Researcher: The target is a DUF2849 domain-containing protein from Bacteria, and this is the sequence modelled: MAKKTTGLHALTGNLLADGRVVFLAINGGWSDSLDIARLARGENDAAELEAEGAEAVRANVIVDPYLVEVEVGQGQLVPVELRERMRIRGPSVNLEFNSRPNGQAAIAA
The binder is a nanobody of 112 residues, numbered straight along the chain, and it starts as: EVQLVESGGGLVQAGGSLRLSCVASGITGPLILNAWYRQPPGNERDWVATIGVEDTDYADSVKGRFTVSRDNAKNTLYLQMNSLEPEDTATYYCWDAVFQIWGQGTLVTVSS

In silico complex, binder last:
Amino acid sequence: MAKKTTGLHALTGNLLADGRVVFLAINGGWSDSLDIARLARGENDAAELEAEGAEAVRANVIVDPYLVEVEVGQGQLVPVELRERMRIRGPSVNLEFNSRPNGQAAIAA
Amino acid sequence: EVQLVESGGGLVQAGGSLRLSCVASGITGPLILNAWYRQPPGNERDWVATIGVEDTDYADSVKGRFTVSRDNAKNTLYLQMNSLEPEDTATYYCWDAVFQIWGQGTLVTVSS
Repeated sequence: MAKKTTGLHALTGNLLADGRVVFLAINGGWSDSLDIARLARGENDAAELEAEGAEAVRANVIVDPYLVEVEVGQGQLVPVELRERMRIRGPSVNLEFNSRPNGQAAIAA
Repeated sequence: EVQLVESGGGLVQAGGSLRLSCVASGITGPLILNAWYRQPPGNERDWVATIGVEDTDYADSVKGRFTVSRDNAKNTLYLQMNSLEPEDTATYYCWDAVFQIWGQGTLVTVSS
């Protein structure tokens, strides 16, 4: 079951701590917004995203990582598939508190 | 073909300011997801700042001192660098995530 990764992809999963939908961000942390997500095009770059997901699972940061295809729609990034668009918006059980990317993963240099 | 060209680097004394620019050419739509990186002499390339459509993000080491912005009428990214320190010395690169391309870099040297 070979999958070609010729489109633009982001890495998504759920935070282990609270279950929120997140994306691997350019800064190396995790964000609930695609707006700053790390993107991959092509098979090699997608494999790097998957490796980051596997590492984050081992570090108990996220669960259920997978690639989601994204596109530019009306000047912003959106998932191609409707299921993934709905996953971002609902059924959201987030209370009205600010969801920050995983900035608390600051590691002593 | 899409190309990114940085400019604005130079020599500046500690405590000073510089504004870097990154002009995109060959693009048919707005810039939507971009980042600045820097490579200090003899070191690896480090992430500095990200700008999306609505969000910005900064490395802890530059937060409060650097500001990323974008002017899509000019297809240009900016990095305003204030309160510069010698450890900010690096070649600065801009990057576009949608097209997956880098600029060639502009050197910033901060003297003590």
Where does it sit on the target?

Modeller: On a mixed patch. The target offers greasy side chains (L8, I26, I36, L39, V72, L77), acidic ones (D35, D45, E48) and R38 and R41. In the starting binder, CDR1 places I32 against target V72 and G75, and L33 against I26, I36 and L39. In CDR2, T50 packs on I26 and I36, V53, E54 and D55 hydrogen-bond through their backbone to D35, and D57 bonds to N27. In CDR3, A97 touches L39, V98 bonds to R41 through its backbone, and Q100 bonds to the backbone of L39. Framework W47 covers I26 and N27. All of this is computed, poses and binding effects alike, and any of it may prove mistaken at the bench.

Researcher: Trial 1. Can you tell me whether I32→N improves or worsens binding to the target?

Modeller: It worsens it, by a large predicted margin, so the parent stays. I32 packs on target V72 and G75. With N32 the model finds no pose it trusts. A likely reason is that a polar amide is a poor replacement for a greasy side chain beside V72.

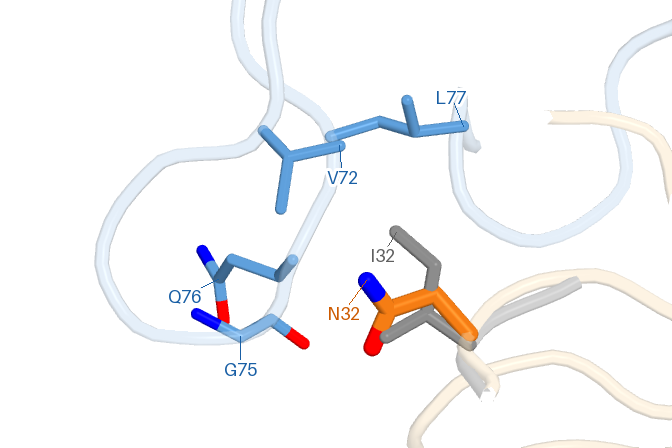
Trial 1, I32→N, laid onto the parent's pose, with the old side chain gray, the new one orange and target V72, G75, Q76 and L77 blue. These views use one predicted model apiece and draw its polar contacts as dashes; a bond that most other predictions lack is treated as absent in the text.

Researcher: Trial 2. Before I put V53→F/D55→S/V98→R on the order sheet, tell me: does it hurt binding?

Modeller: Yes, predicted binding suffers badly, and the parent is unchanged. V53 packs on target Q76, D55 lies against D35 despite the matching charge, and V98 packs on V72. All three positions also bond to the target through their backbone. The triple mutant has no reliable pose, and nothing here separates the three mutations.

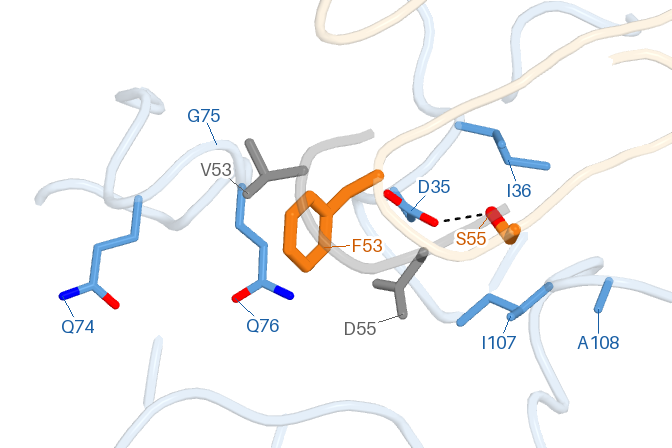
Trial 2, showing V53→F and D55→S with target D35, I36, Q74, G75, Q76, I107 and A108.

Researcher: Trial 3. Judge the T50→M variant: does binding to the target drop?

Modeller: Yes, the model expects a steep drop, and the parent stays. T50 is a small side chain resting on target I26 and I36. M50 is greasy too, but longer, and the prediction no longer settles on a pose. Size is the probable problem.

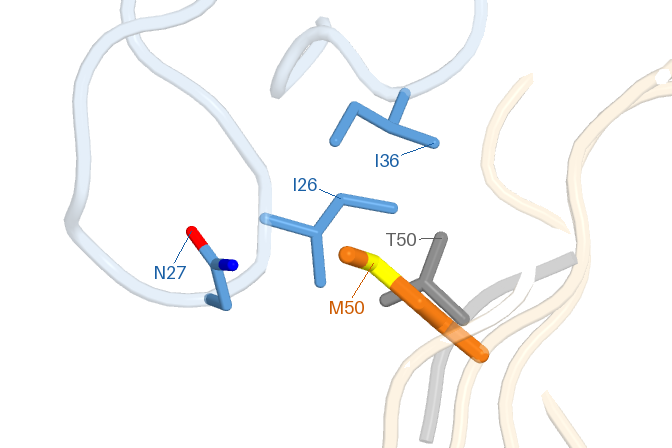
Trial 3, T50→M, with target I26, N27 and I36.

Researcher: Trial 4. After the A97→N mutation, is binding to the target going down?

Modeller: No, it is predicted to go up, a plain gain, so N97 is carried forward in the new parent. A97 only touches target L39. N97 packs on I26 and L39, and its side chain hydrogen-bonds to the backbone of A37 and L39. The added polar group probably accounts for the gain, since alanine's side chain can't make such bonds.

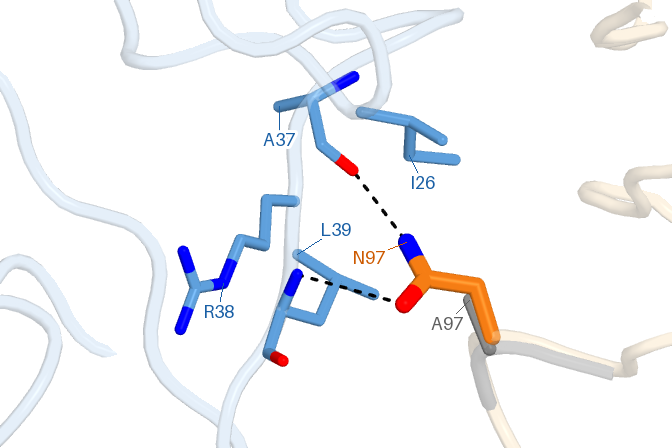
Trial 4, A97→N, with target I26, A37, R38 and L39.

Researcher: Trial 5. I'm worried L33→Y might wreck binding. Should I be?

Modeller: Yes, binding is predicted to fall far below the parent's, and L33 stays. L33 packs on target I26, I36 and L39. Y33 brings a bulky ring, and the model loses its confident pose, perhaps because the ring doesn't fit there.

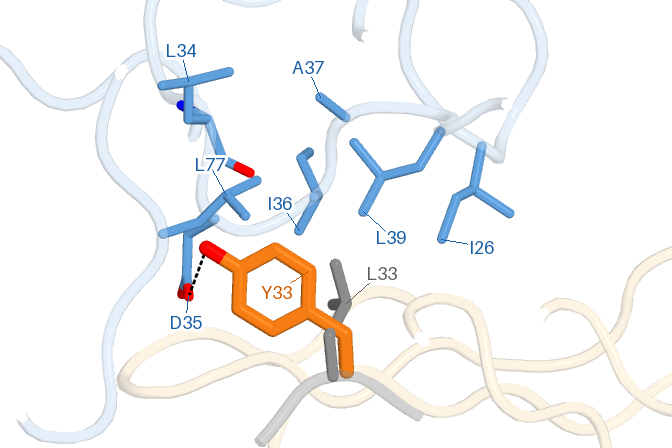
Trial 5, L33→Y, with target I26, L34, D35, I36, A37, L39 and L77.

Researcher: Trial 6. Does D55→K/N97→F/V98→Y improve or worsen binding to the target?

Modeller: It worsens it in the prediction, plainly rather than drastically, and the parent holds. The binder adopts a different pose. K55 forms a salt bridge with target E71, F97 packs on V72 and L77, and Y98 reaches L8, L39, R41 and D45, bonding to D45. In exchange, N97's bonds to the backbone of A37 and L39 are gone. New contacts don't guarantee a better design, and the blame can't be divided among the three.

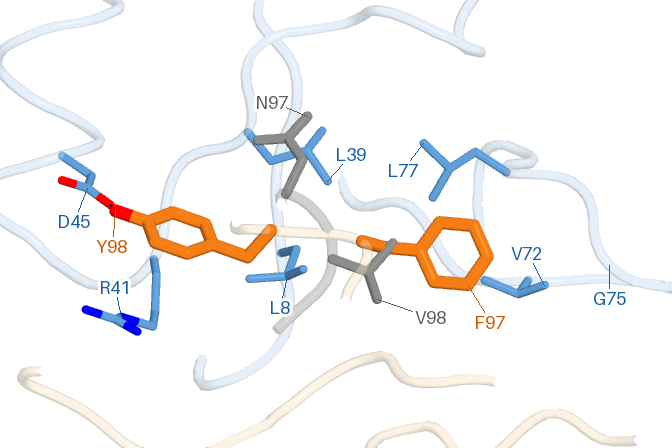
Trial 6, showing N97→F and V98→Y with target L8, L39, R41, D45, V72, G75 and L77.

Researcher: Trial 7. Suppose D55→K goes on the order sheet alone: does it hurt binding?

Modeller: No, it's essentially neutral by prediction, so the parent keeps D55. D55 bonds to the target's S33 and, through its backbone, to D35, whose like charge is close by. K55 keeps the backbone bond and packs on S33, but loses the bond to S33. Removing the charge clash and losing that bond may roughly cancel.

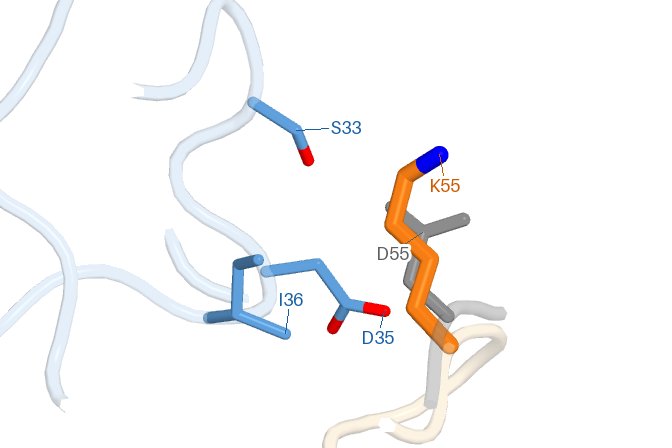
Trial 7, D55→K, with target S33, D35 and I36.

Researcher: Trial 8. Judge T50→G: does binding drop?

Modeller: Yes, by a wide predicted margin, and T50 stays. Glycine has no side chain to set against target I26 and I36, which probably explains why no trustworthy pose emerges. With trial 3, this suggests both a longer side chain and none at all are poor choices here.

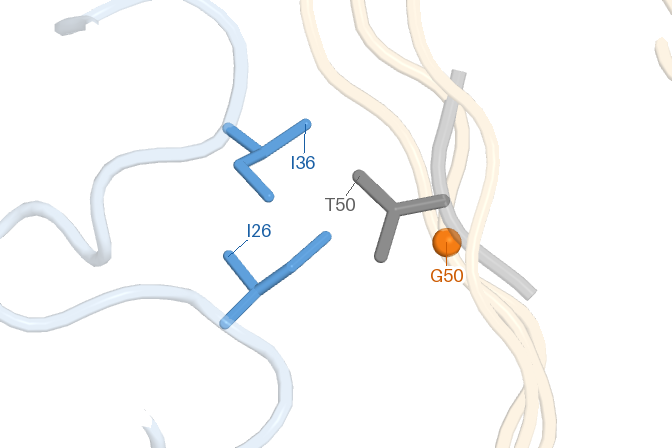
Trial 8, T50→G, with target I26 and I36.

Researcher: Trial 9. With T50→K/V98→Q/Q100→K in place, does binding go down?

Modeller: Yes, it goes down heavily in the model, and the parent is kept. T50 packs on I26 and I36, V98 on V72, and Q100's side chain bonds to the backbone of L39. The triple mutant gives no usable pose. A charged lysine facing two isoleucines looks unfavorable, but the trial doesn't isolate it.

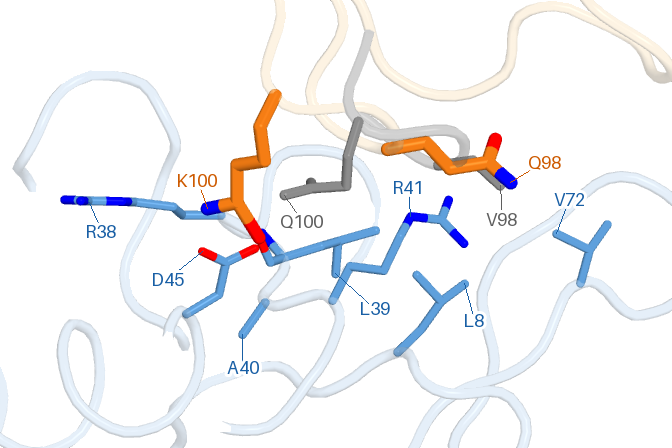
Trial 9, showing V98→Q and Q100→K with target L8, R38, L39, A40, R41, D45 and V72.

Researcher: Trial 10. Might N97→V wreck binding?

Modeller: It might well: the predicted loss is large, and N97 remains in the parent. Valine can still be greasy beside target I26 and L39, but its side chain can't hydrogen-bond to the backbone of A37 and L39. That loss is the likely reason the pose falls apart.

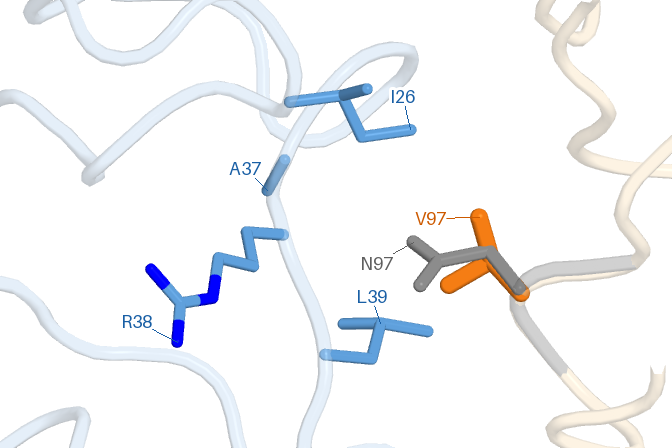
Trial 10, N97→V, laid onto the parent's pose with target I26, A37, R38 and L39.

Researcher: Trial 11. Is G52→R/N97→M/Q100→V an improvement or a setback for binding?

Modeller: A setback, and a large one by prediction, so the parent stands. G52 makes only slight contact with target D35. N97 and Q100 both bond to the target's backbone through their side chains, and neither methionine nor valine can do that. This may be why the model has no firm pose, though R52 could contribute.

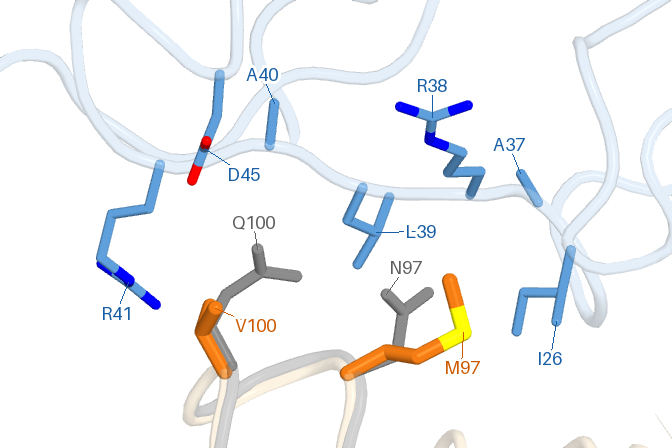
Trial 11, showing N97→M and Q100→V laid onto the parent's pose, with target I26, A37, R38, L39, A40, R41 and D45.

Researcher: Trial 12. Before L33→Y/T50→I/D55→I goes on the order sheet: does it hurt?

Modeller: Yes, predicted binding is plainly worse, and the parent stays. Y33 moves to target D35 and L77 and bonds to the backbone of L77. I50 keeps I26 and I36 and adds N27, while I55 keeps its backbone bond to D35 but loses the one to S33. N97 also loses its bond to the backbone of L39. Those lost bonds may outweigh the added packing, but no single mutation can be blamed.

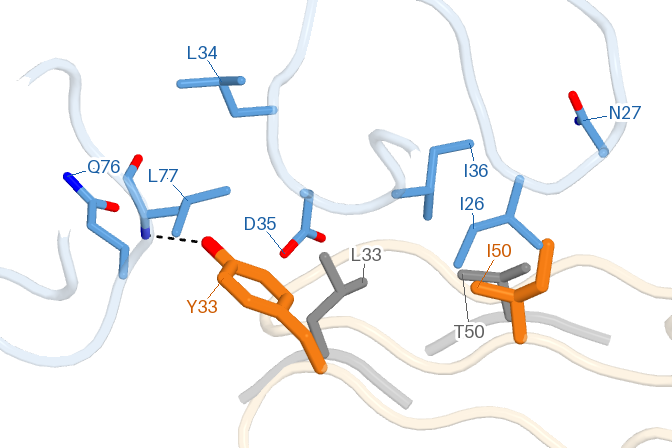
Trial 12, showing L33→Y and T50→I with target I26, N27, L34, D35, I36, Q76 and L77.

Researcher: Trial 13. Judge L33→S: does binding to the target drop?

Modeller: No, it climbs, a plain predicted gain, and S33 joins N97 in the parent. L33 packs on I26, I36 and L39, whereas the binder's S33 only grazes I26, D35 and L77. The contacts alone don't explain the gain. They do show that a large greasy group isn't required here.

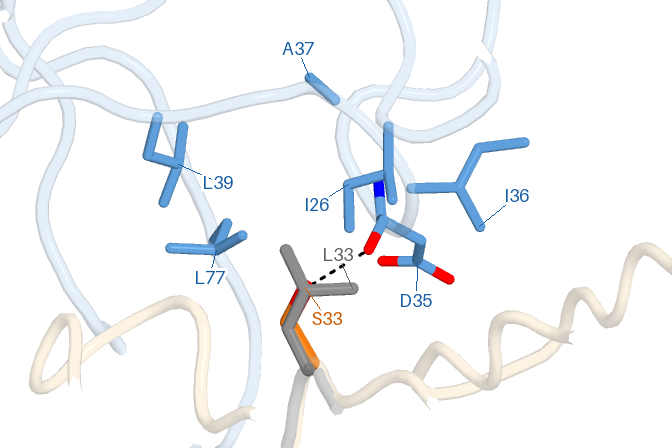
Trial 13, L33→S, with target I26, D35, I36, A37, L39 and L77.

Researcher: Trial 14. After T28→I, is binding going down?

Modeller: No, it stays about level in the prediction, so T28 is retained. Neither side chain has a lasting contact with the target, which fits the flat result. Elsewhere, V53 gains packing on D35 and Q100 on L8, while E54 loses its backbone bond to D35.

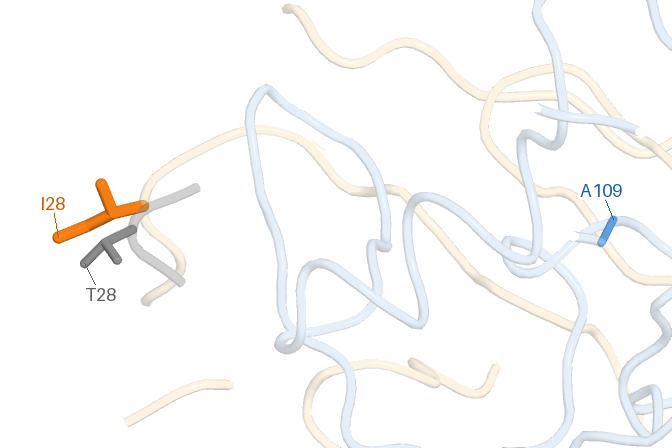
Trial 14, T28→I, with target A109.

Researcher: Trial 15. Should I worry about I27→F/E54→P/N97→F?

Modeller: Yes, binding is predicted to be far worse, and the parent is unchanged. I27 has no steady contact, E54 bonds to D35 through its backbone, and N97 bonds to the backbone of A37 and L39. Phenylalanine can't replace N97's side-chain bonds, a plausible cause of the failed pose, but the other two mutations may matter as well.

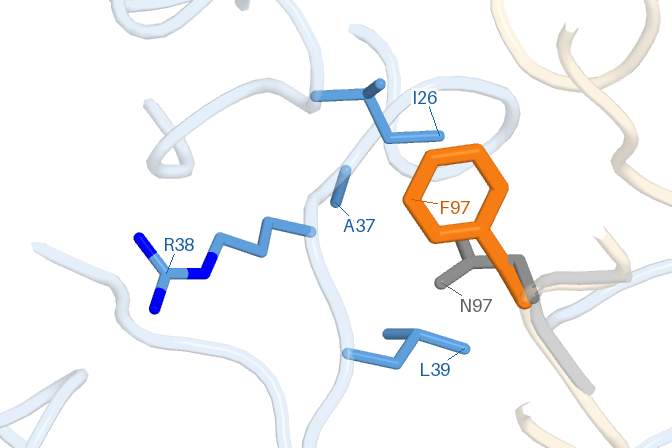
Trial 15, showing N97→F laid onto the parent's pose, with target I26, A37, R38 and L39.

Researcher: Trial 16. Does Q100→N improve or worsen binding?

Modeller: Neither; it looks neutral in the model, and the parent keeps Q100. The shorter amide gives up the backbone of L39 and bonds to target D45 instead. The pose shifts: W95 gains I26, while I32 loses Q76 and V98 loses V72. One polar contact seems to stand in for another.

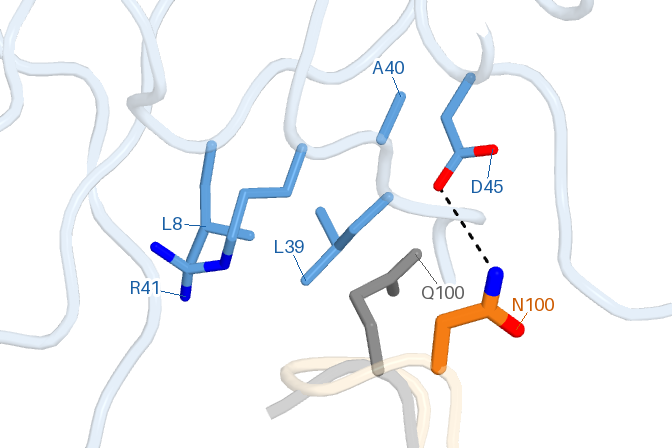
Trial 16, Q100→N, with target L8, L39, A40, R41 and D45.

Researcher: Trial 17. Does V53→L/E54→Q/Q100→N on the order sheet hurt binding?

Modeller: No, it's predicted to help, plainly, and all three mutations enter the parent. L53 keeps its backbone bond to D35 and packs on V72, G75 and Q76, where V53 had only Q76. Q54 keeps its backbone bond, and N100 bonds to D45. The pose shifts, costing I32 its contacts with G75, Q76 and L77. Since Q100→N alone is neutral, the gain probably needs V53→L, E54→Q or the combination. L53's wider greasy contact is a reasonable candidate, not a proven one.

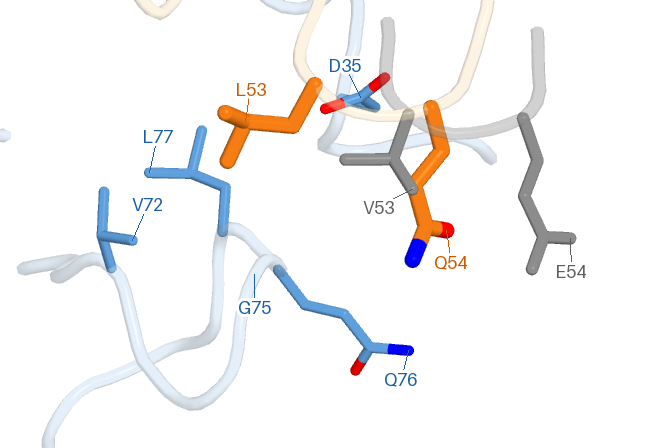
Trial 17, showing V53→L and E54→Q with target D35, V72, G75, Q76 and L77.

Researcher: Trial 18. Judge Q54→A: does binding drop?

Modeller: No, it holds steady by prediction, and the parent keeps Q54. A54 still bonds to D35 through its backbone, so the side chain appears to matter little.

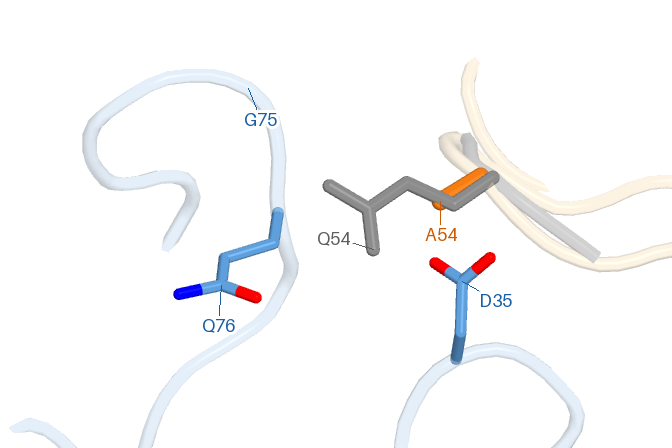
Trial 18, Q54→A, with target D35, G75 and Q76.

Researcher: Trial 19. And with Q54→V, does binding go down?

Modeller: No, it stays level in the model, and Q54 remains. V54 keeps the backbone bond and adds packing on D35, while L53 gains L77. Neither addition moves the prediction, in line with trial 18.

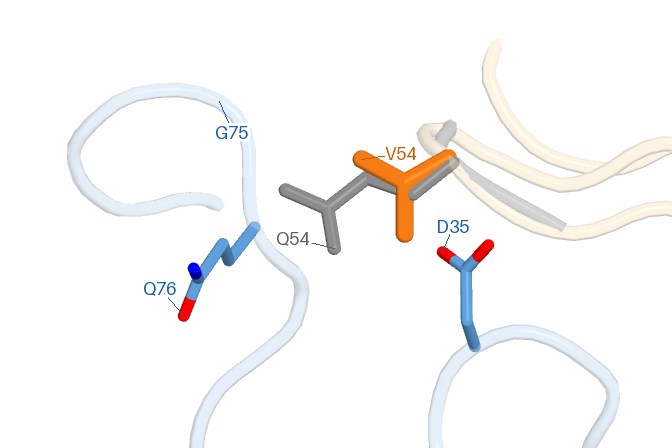
Trial 19, Q54→V, with target D35, G75 and Q76.

Researcher: Which design stands as the best, then?

Modeller: The parent from trial 17, carrying L33→S, V53→L, E54→Q, A97→N and Q100→N. It is predicted to bind far better than the start, with a confident pose. Its sequence is: EVQLVESGGGLVQAGGSLRLSCVASGITGPLISNAWYRQPPGNERDWVATIGLQDTDYADSVKGRFTVSRDNAKNTLYLQMNSLEPEDTATYYCWDNVFNIWGQGTLVTVSS

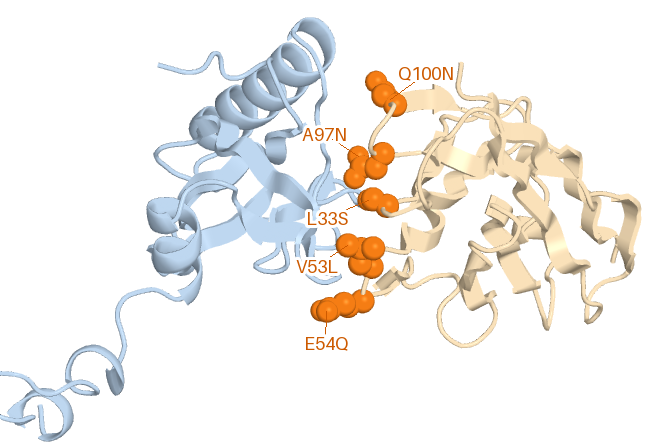
The whole final complex, target pale blue and binder pale orange, with the side chains changed from the start as orange spheres.

Researcher: What does this target want from a binder?

Modeller: The predictions favor asparagine at 97, bonding through its side chain to the backbone of A37 and L39. Valine fails there alone, and methionine and phenylalanine appear only in losing combinations. Position 50 favors threonine against I26 and I36: methionine and glycine both lose heavily, while lysine and isoleucine are tested only in losing groups. At 33, small serine beats leucine, and tyrosine is best avoided.

Along D35, the backbone bonds from 53, 54 and 55 recur. Leucine at 53 looks useful beside V72, G75 and Q76, though it is never tested alone. Position 54 tolerates glutamine, alanine or valine, and 55 accepts aspartate or lysine. At 100, glutamine and asparagine are about equal, so a polar amide suits it. I32 is less clear: asparagine there is costly in the starting design, yet I32 makes no listed contact in the final pose. The broader caution is against trading a well-placed hydrogen bond for grease, or forcing bulk into a tight spot.